Swaps in a nanobody against a sigma factor 70 region 4 protein

The target is an RNA polymerase sigma factor 70 region 4 type 2 domain-containing protein from Alphaproteobacteria.

Target sequence: MSFAMPSRISARMAQTISTIMSRMRARLNSARQLREDARCLQRIIRSEQEPGRRILELYFIEKCPVDDIATRLGLSPATVHRHLLRAIHRFGEERGS

Starting nanobody, numbered sequentially along the chain: QVQLVESGGGSVQAGGSLRLSCAASGSTSNILYTGWYRQAPGKQRELVAAITPYGATLYADFVKGRFTISRDNAKNTVYLQMNSLKPEDTAVYYCKAILGNTGPVGLLSQYWGQGTQVTVSS

The two are predicted to dock like this:
């Protein structure tokens, strides 16, 4: 049995480095996906007329719950949900594979 | 975060009915949108119907009242009732779920089922 030769220590270091690099790549990919998703949502929001545009801003950007959106805008919850459904569908079509 | 299992496909004669089921498991409380899509050979995949957890629905124009999407919240299952089926409805039917943002990974996550075949004979 060979003493822990430099090549065996180097192989463990290479595996450790490979694991670190893989985790860094995954984080970079996630950040890119987030930017692309944000860009797509902003494009969808900008293309909407009122009240749809304001509904989407409140829901996606300000994280406002649907019932609060309906109350603040003087709309039925059903109207708010229809706008969200159409927007989420459009997002899925533009970002879906 | 979710798995989708479609069932209920099969072969029927024109004018018949089928009920498709899409059962979801996993992080189902984050689902914002469940949709049925179909793809016939040589054609692009197209929306059939979609539903939200709060009951809002969207139908493709070709449905013309023949199909109804519904959900059972207790079973985490979305159904597509297909009536008055025509040979042009023959396709593989896919379930799609879109989940809300669950942290730093993407704003909306999308998941597909494996599909179920629907065949409508003349």

All structures and outcomes here come from comparing predicted interfaces, with nothing measured in the lab.

The first mutant swaps Pro104 to Gly in the binder's CDR3, where the proline only grazes target Ser30. The modelled interface is essentially unchanged, so the starting design remains the current lead. Glycine finds no lasting partner, which suggests the proline ring contributes little.

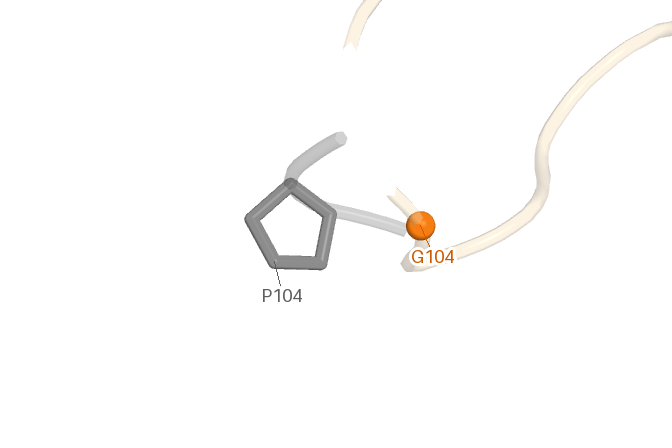
Pro104 to Gly, with the old side chain gray and the new residue orange; target residues, blue in the close-ups, are too distant to appear here. Dashes in these pictures mark polar contacts in a single prediction; the text goes by what most predictions agree on, which may be fewer bonds.

Next is Tyr54 to His in CDR2, where the tyrosine rests against target His81. The calculation disfavors it. His54 makes no stable contact, and binder Leu107 loses target Leu34. In this setting the smaller ring may reach the target less easily.

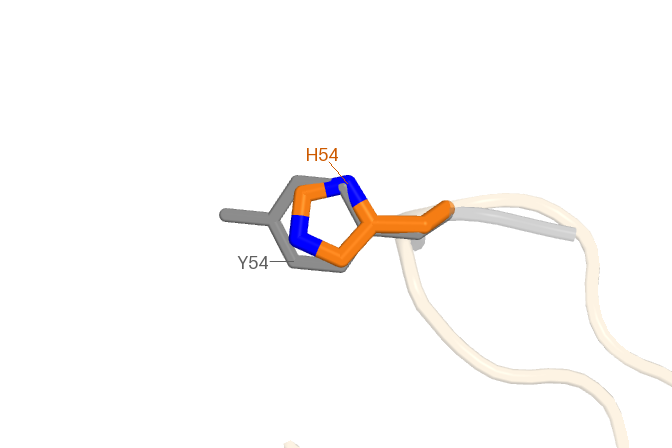
Tyr54 to His, with no target residue near enough to draw.

Tyr33 to Phe alters a CDR1 residue that lies against target Leu85, Ile88 and His89 and hydrogen bonds to that histidine. The modelled interface deteriorates sharply, and the binder can no longer be placed reliably. Since only a hydroxyl is removed, its hydrogen bond is probably important.

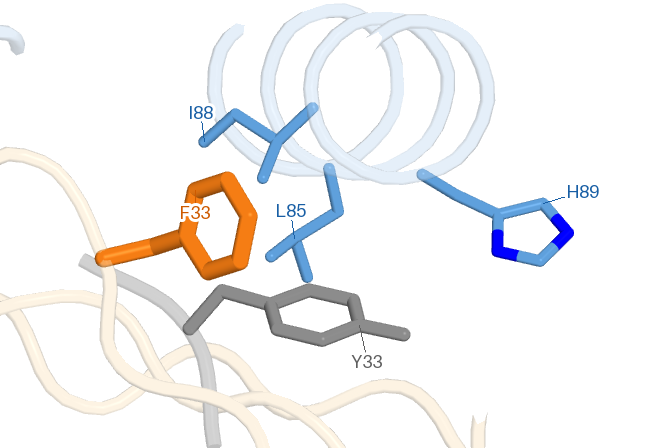
Tyr33 to Phe, with target Leu85, Ile88 and His89.

In CDR3, Gln110 to Arg replaces a residue that brushes target Phe91, Gly92, Arg95 and Gly96. This mutant is disfavored. The arginine forms a salt bridge with target Asp37, hydrogen bonds to the Phe91 backbone and presses against Phe91, Gly92 and Arg95. However, it also puts a positive charge beside target Arg95, and that repulsion may outweigh the gains.

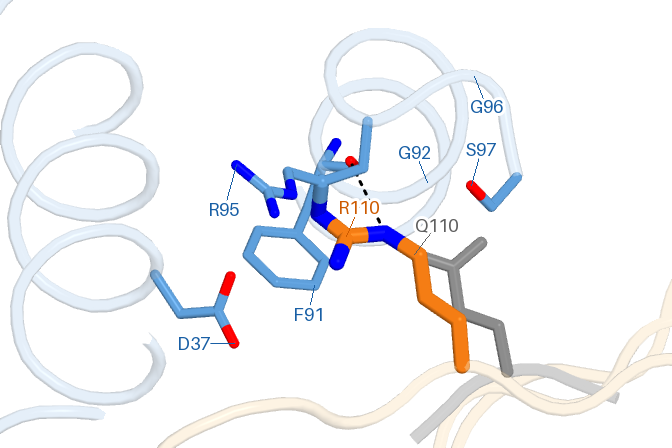
Gln110 to Arg, with target Asp37, Phe91, Gly92 and Arg95 among the residues shown.

A double mutant combines Tyr54 to His with Leu108 to Phe. The tyrosine contacts target His81, while the CDR3 leucine sits against target Phe60 and Phe91. The calculation strongly disfavors the pair. Both new residues keep those partners, and binder Tyr37 and Gln110 gain packing against target His89 and Gly92 respectively, so the contacts do not explain the result.

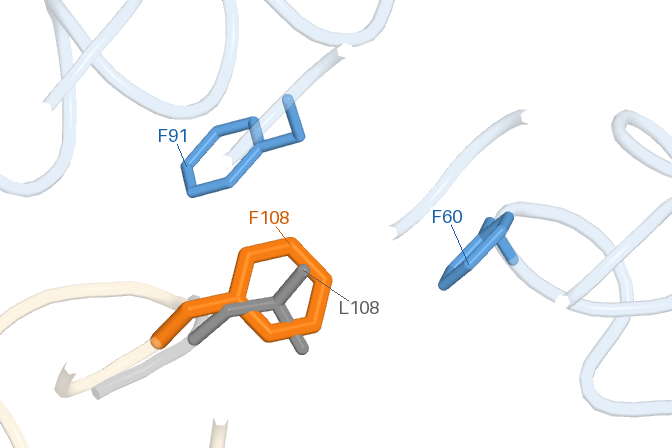
Leu108 to Phe, with target Phe60 and Phe91.

Ala56 to Val enlarges a CDR2 residue tucked against target His81 and Leu85. A large deterioration of the modelled interface follows. Valine keeps target His81 but trades Leu85 for Arg82, and the binder's framework Tyr37 loses its hydrogen bond to target Glu93. A branched side chain may be too bulky to let the binder sit as before.

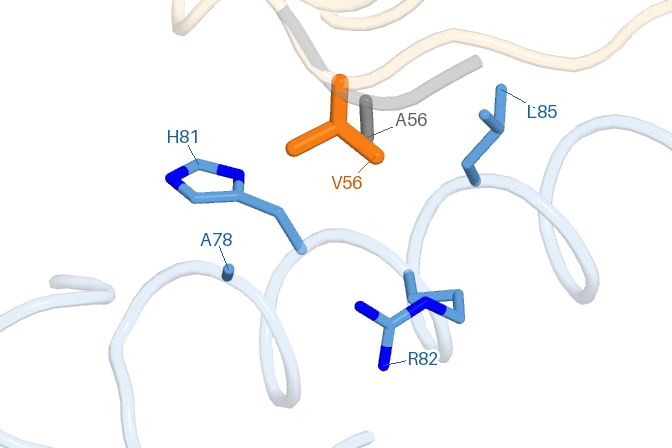
Ala56 to Val, with target Ala78, His81, Arg82 and Leu85.

Also in CDR2, Thr52 to Trp replaces a small residue that leans on target Leu85. It is heavily disfavored, and the prediction settles on no dependable arrangement. The likely trouble is too little room for an indole against the target helix.

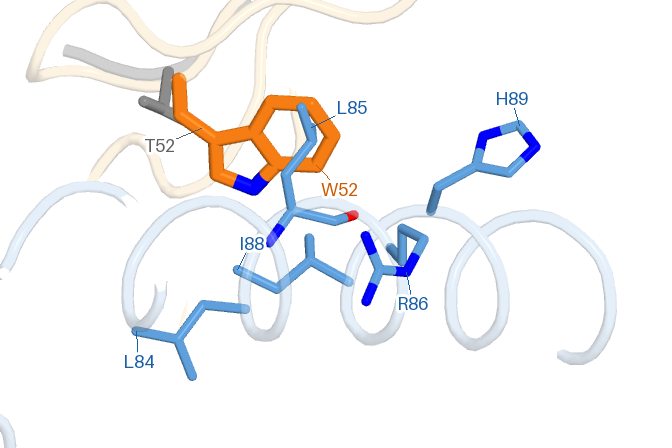
Thr52 to Trp, with target Leu84, Leu85, Arg86, Ile88 and His89.

Leu32 to His and Gln110 to Thr come together. The CDR1 leucine contacts target Ile88, and the glutamine skims target Phe91, Gly92, Arg95 and Gly96. The modelled interface deteriorates badly, leaving the binder's position uncertain. Losing a hydrophobic partner for target Ile88 is a plausible cause, but neither swap is tested alone.

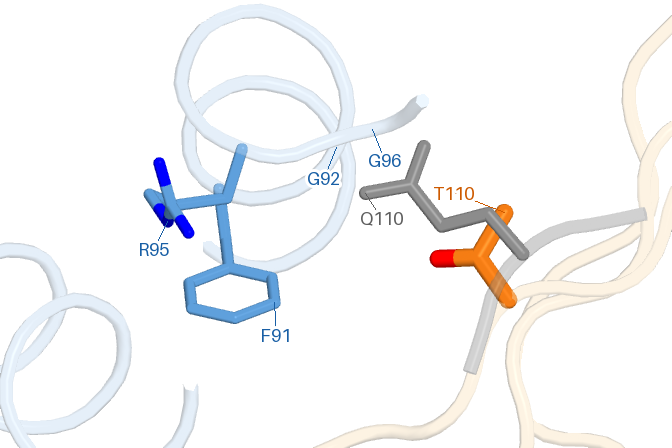
Gln110 to Thr, with target Phe91, Gly92, Arg95 and Gly96.

Another mutant pairs Tyr54 to Arg with Leu108 to Phe, changing the binder's contact with target His81 and its contact with target Phe60 and Phe91. The calculation disfavors this combination. Arg54 forms a salt bridge with target Asp67, Phe108 meets target Phe60 and Ile88, and the binder shifts. Binder Leu32 and Tyr33 both lose target Ile88, and Tyr33 moves its hydrogen bond from target His89 to His81, while binder Lys96 picks up His89. The new contacts apparently fail to make up for the disturbed CDR1.

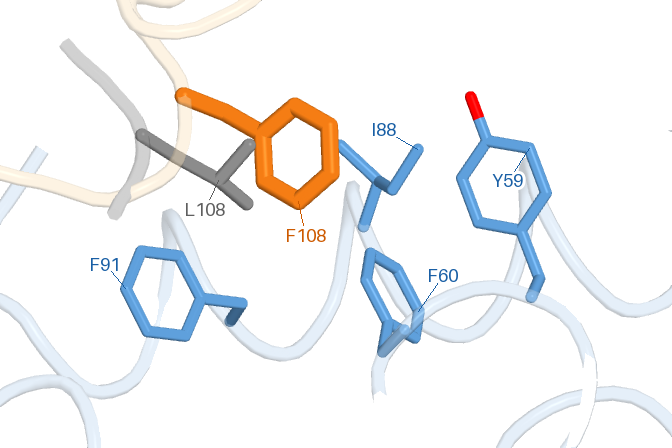
Leu108 to Phe, with target Tyr59, Phe60, Ile88 and Phe91.

Thr52 to Asp puts a charge where the binder's threonine meets target Leu85. The modelled interface improves, and this mutant becomes the current lead. Asp52 makes only glancing contact with target His81 and Leu85, so the contacts offer no clear reason. A short acidic side chain may suit the surroundings of target His81 and Arg82, though no salt bridge appears.

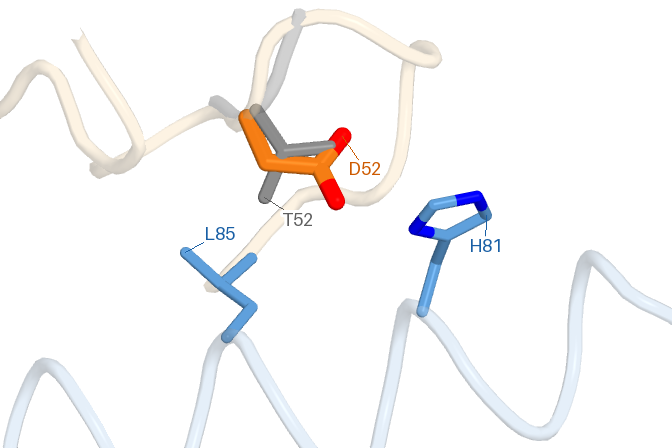
Thr52 to Asp, with target His81 and Leu85.

With Asp52 in place, Ile51 to Pro is combined with Leu108 to Trp. The CDR2 isoleucine hardly reaches target Leu85, and the leucine now rests on target Phe91. The pair is strongly disfavored, and no trustworthy complex emerges. Proline could distort the strand entering CDR2, tryptophan could be too large, or both.

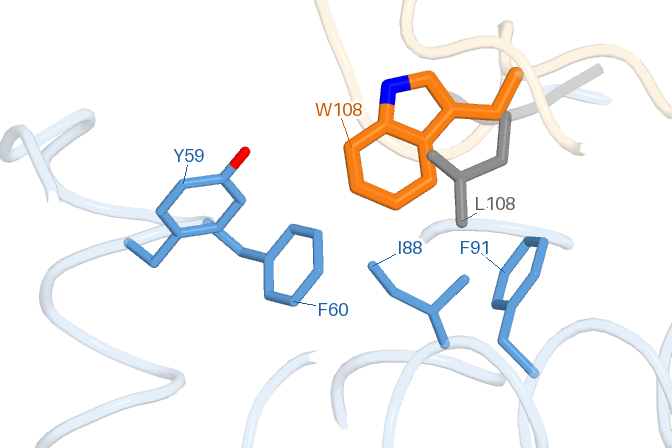
Leu108 to Trp, with target Tyr59, Phe60, Ile88 and Phe91.

Tyr54 to His and Leu108 to Phe are then made on the Asp52 design, where the old residues contact target His81 and Phe91 respectively. The calculation favors the mutant, and both swaps join the current lead. His54 keeps target His81, Phe108 spans target Phe60 and Phe91, and binder Lys96 regains a hydrogen bond to the target Gly92 backbone. A phenyl ring plausibly suits those two aromatic partners, but the credit cannot be divided between the swaps. The same pair is strongly disfavored with Thr52, so its predicted benefit depends on position 52, perhaps through how Asp52 and His54 sit together in CDR2.

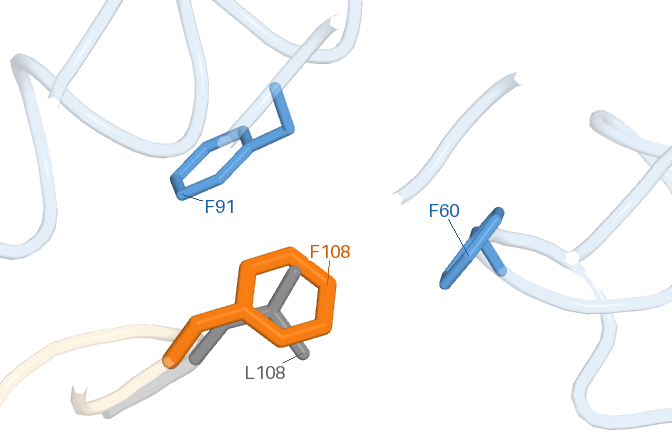
Leu108 to Phe, shown beside target Phe60 and Phe91.

Lys96 to Tyr and Pro104 to Trp both fall in CDR3. The lysine hydrogen bonds to the target Gly92 backbone, and the proline lightly touches target Ser30. Here the modelled interface deteriorates severely, with no reliable placement of the binder. Losing the lysine's bond may be responsible, although position 104 accepting glycine does not mean it has room for tryptophan.

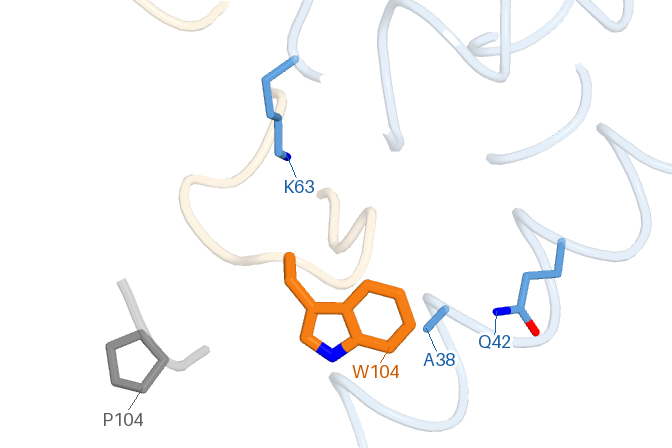
Pro104 to Trp, with target Ala38, Gln42 and Lys63.

Phe108 to Gln exchanges the binder ring lying against target Phe60 and Phe91 for an amide. The swap is disfavored. Glutamine only brushes target Asp37 and Phe91, while binder Leu107 loses its packing against target Leu34 and Asp37 and its backbone hydrogen bond to Asp37. A hydrophobic residue at 108 probably helps seat this stretch of the loop.

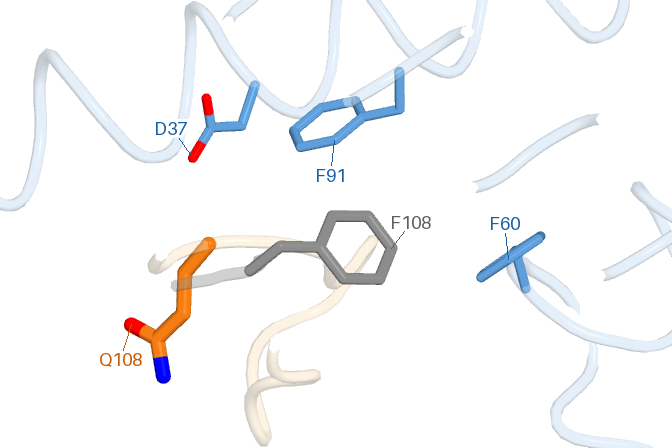
Phe108 to Gln, with target Asp37, Phe60 and Phe91.

Val105 to Ser changes a CDR3 residue in faint contact with target Ser30 and Gln33. The calculation is indifferent, and the current lead stays. Serine just reaches target Ser30, consistent with a position on the rim of the interface.

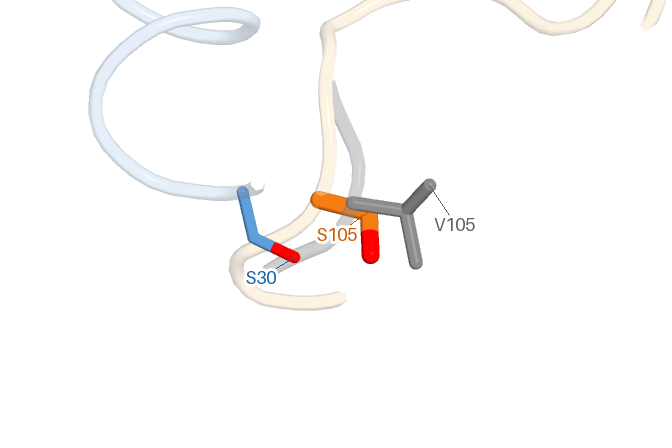
Val105 to Ser, with target Ser30.

Leu32 to Arg is paired with Leu107 to Gly. Binder Leu32 contacts target Ile88, while Leu107 in CDR3 lies against target Leu34, Asp37 and Leu41 and hydrogen bonds to Asp37 through its backbone. The modelled interface holds about level, and neither swap is kept. Arg32 hydrogen bonds to target Tyr59, Gly107 retains the backbone bond, and binder Phe108 adds its own backbone bond to target Asp37 while losing Phe60. The new polar contacts may offset the lost packing.

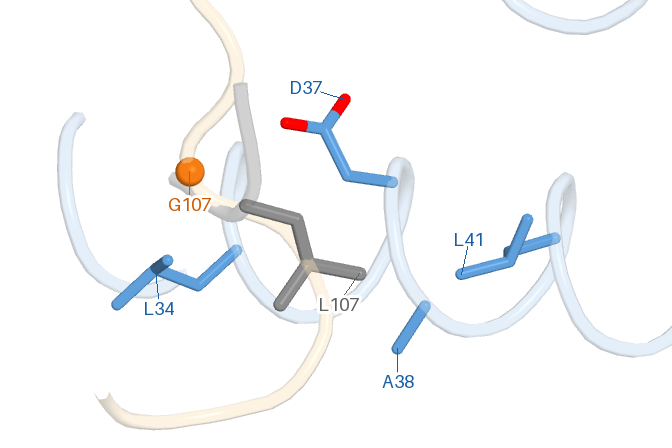
Leu107 to Gly, with target Leu34, Asp37, Ala38 and Leu41.

Pro104 to Thr and Val105 to Leu alter two binder residues that graze target Ser30, with the valine also reaching Gln33. There is no appreciable change in the modelled interface, so the current lead stands. The new residues make the same light contacts, again suggesting that little rests on this part of CDR3.

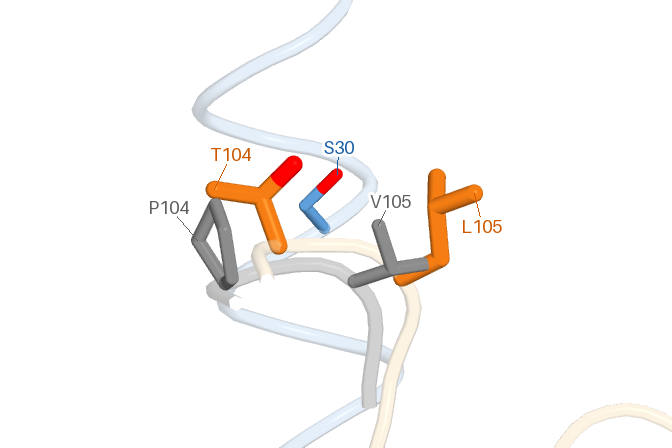
Pro104 to Thr and Val105 to Leu, with target Ser30.

The best design overall carries Thr52 to Asp, Tyr54 to His and Leu108 to Phe. The calculation strongly favors it over the start, and its interface is predicted with confidence.

Final sequence: QVQLVESGGGSVQAGGSLRLSCAASGSTSNILYTGWYRQAPGKQRELVAAIDPHGATLYADFVKGRFTISRDNAKNTVYLQMNSLKPEDTAVYYCKAILGNTGPVGLFSQYWGQGTQVTVSS

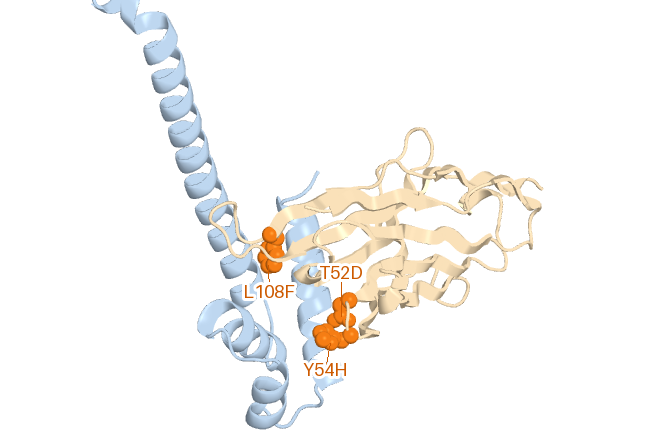
The whole final complex, with the target pale blue, the binder pale orange and the side chains that differ from the start as orange spheres.

The predictions favor a binder that covers the target's helical face from His81 to Glu93. Binder Tyr33 is central and appears to need its hydroxyl for target His89. Around it, binder Leu32 and Ile98 cover target Ile88, and binder Leu47 and Leu58 meet His89. Binder Tyr37 and Lys96 hydrogen bond to target Glu93 and the Gly92 backbone respectively. None of these surrounding residues is tested alone.

In CDR2, the calculation prefers a small Ala56 and a short, acidic Asp52, and it favors His54 with Phe108 only once Asp52 is present. In CDR3, it prefers a hydrophobic side chain at 108 against target Phe60 and Phe91, with the neighboring binder backbone bonded to target Asp37. Binder positions 104 and 105 tolerate modest swaps without gain. The predictions argue against added bulk at binder positions 52 and 56, removing the hydroxyl at 33, a polar amide at 108, and an arginine at 110 beside target Arg95.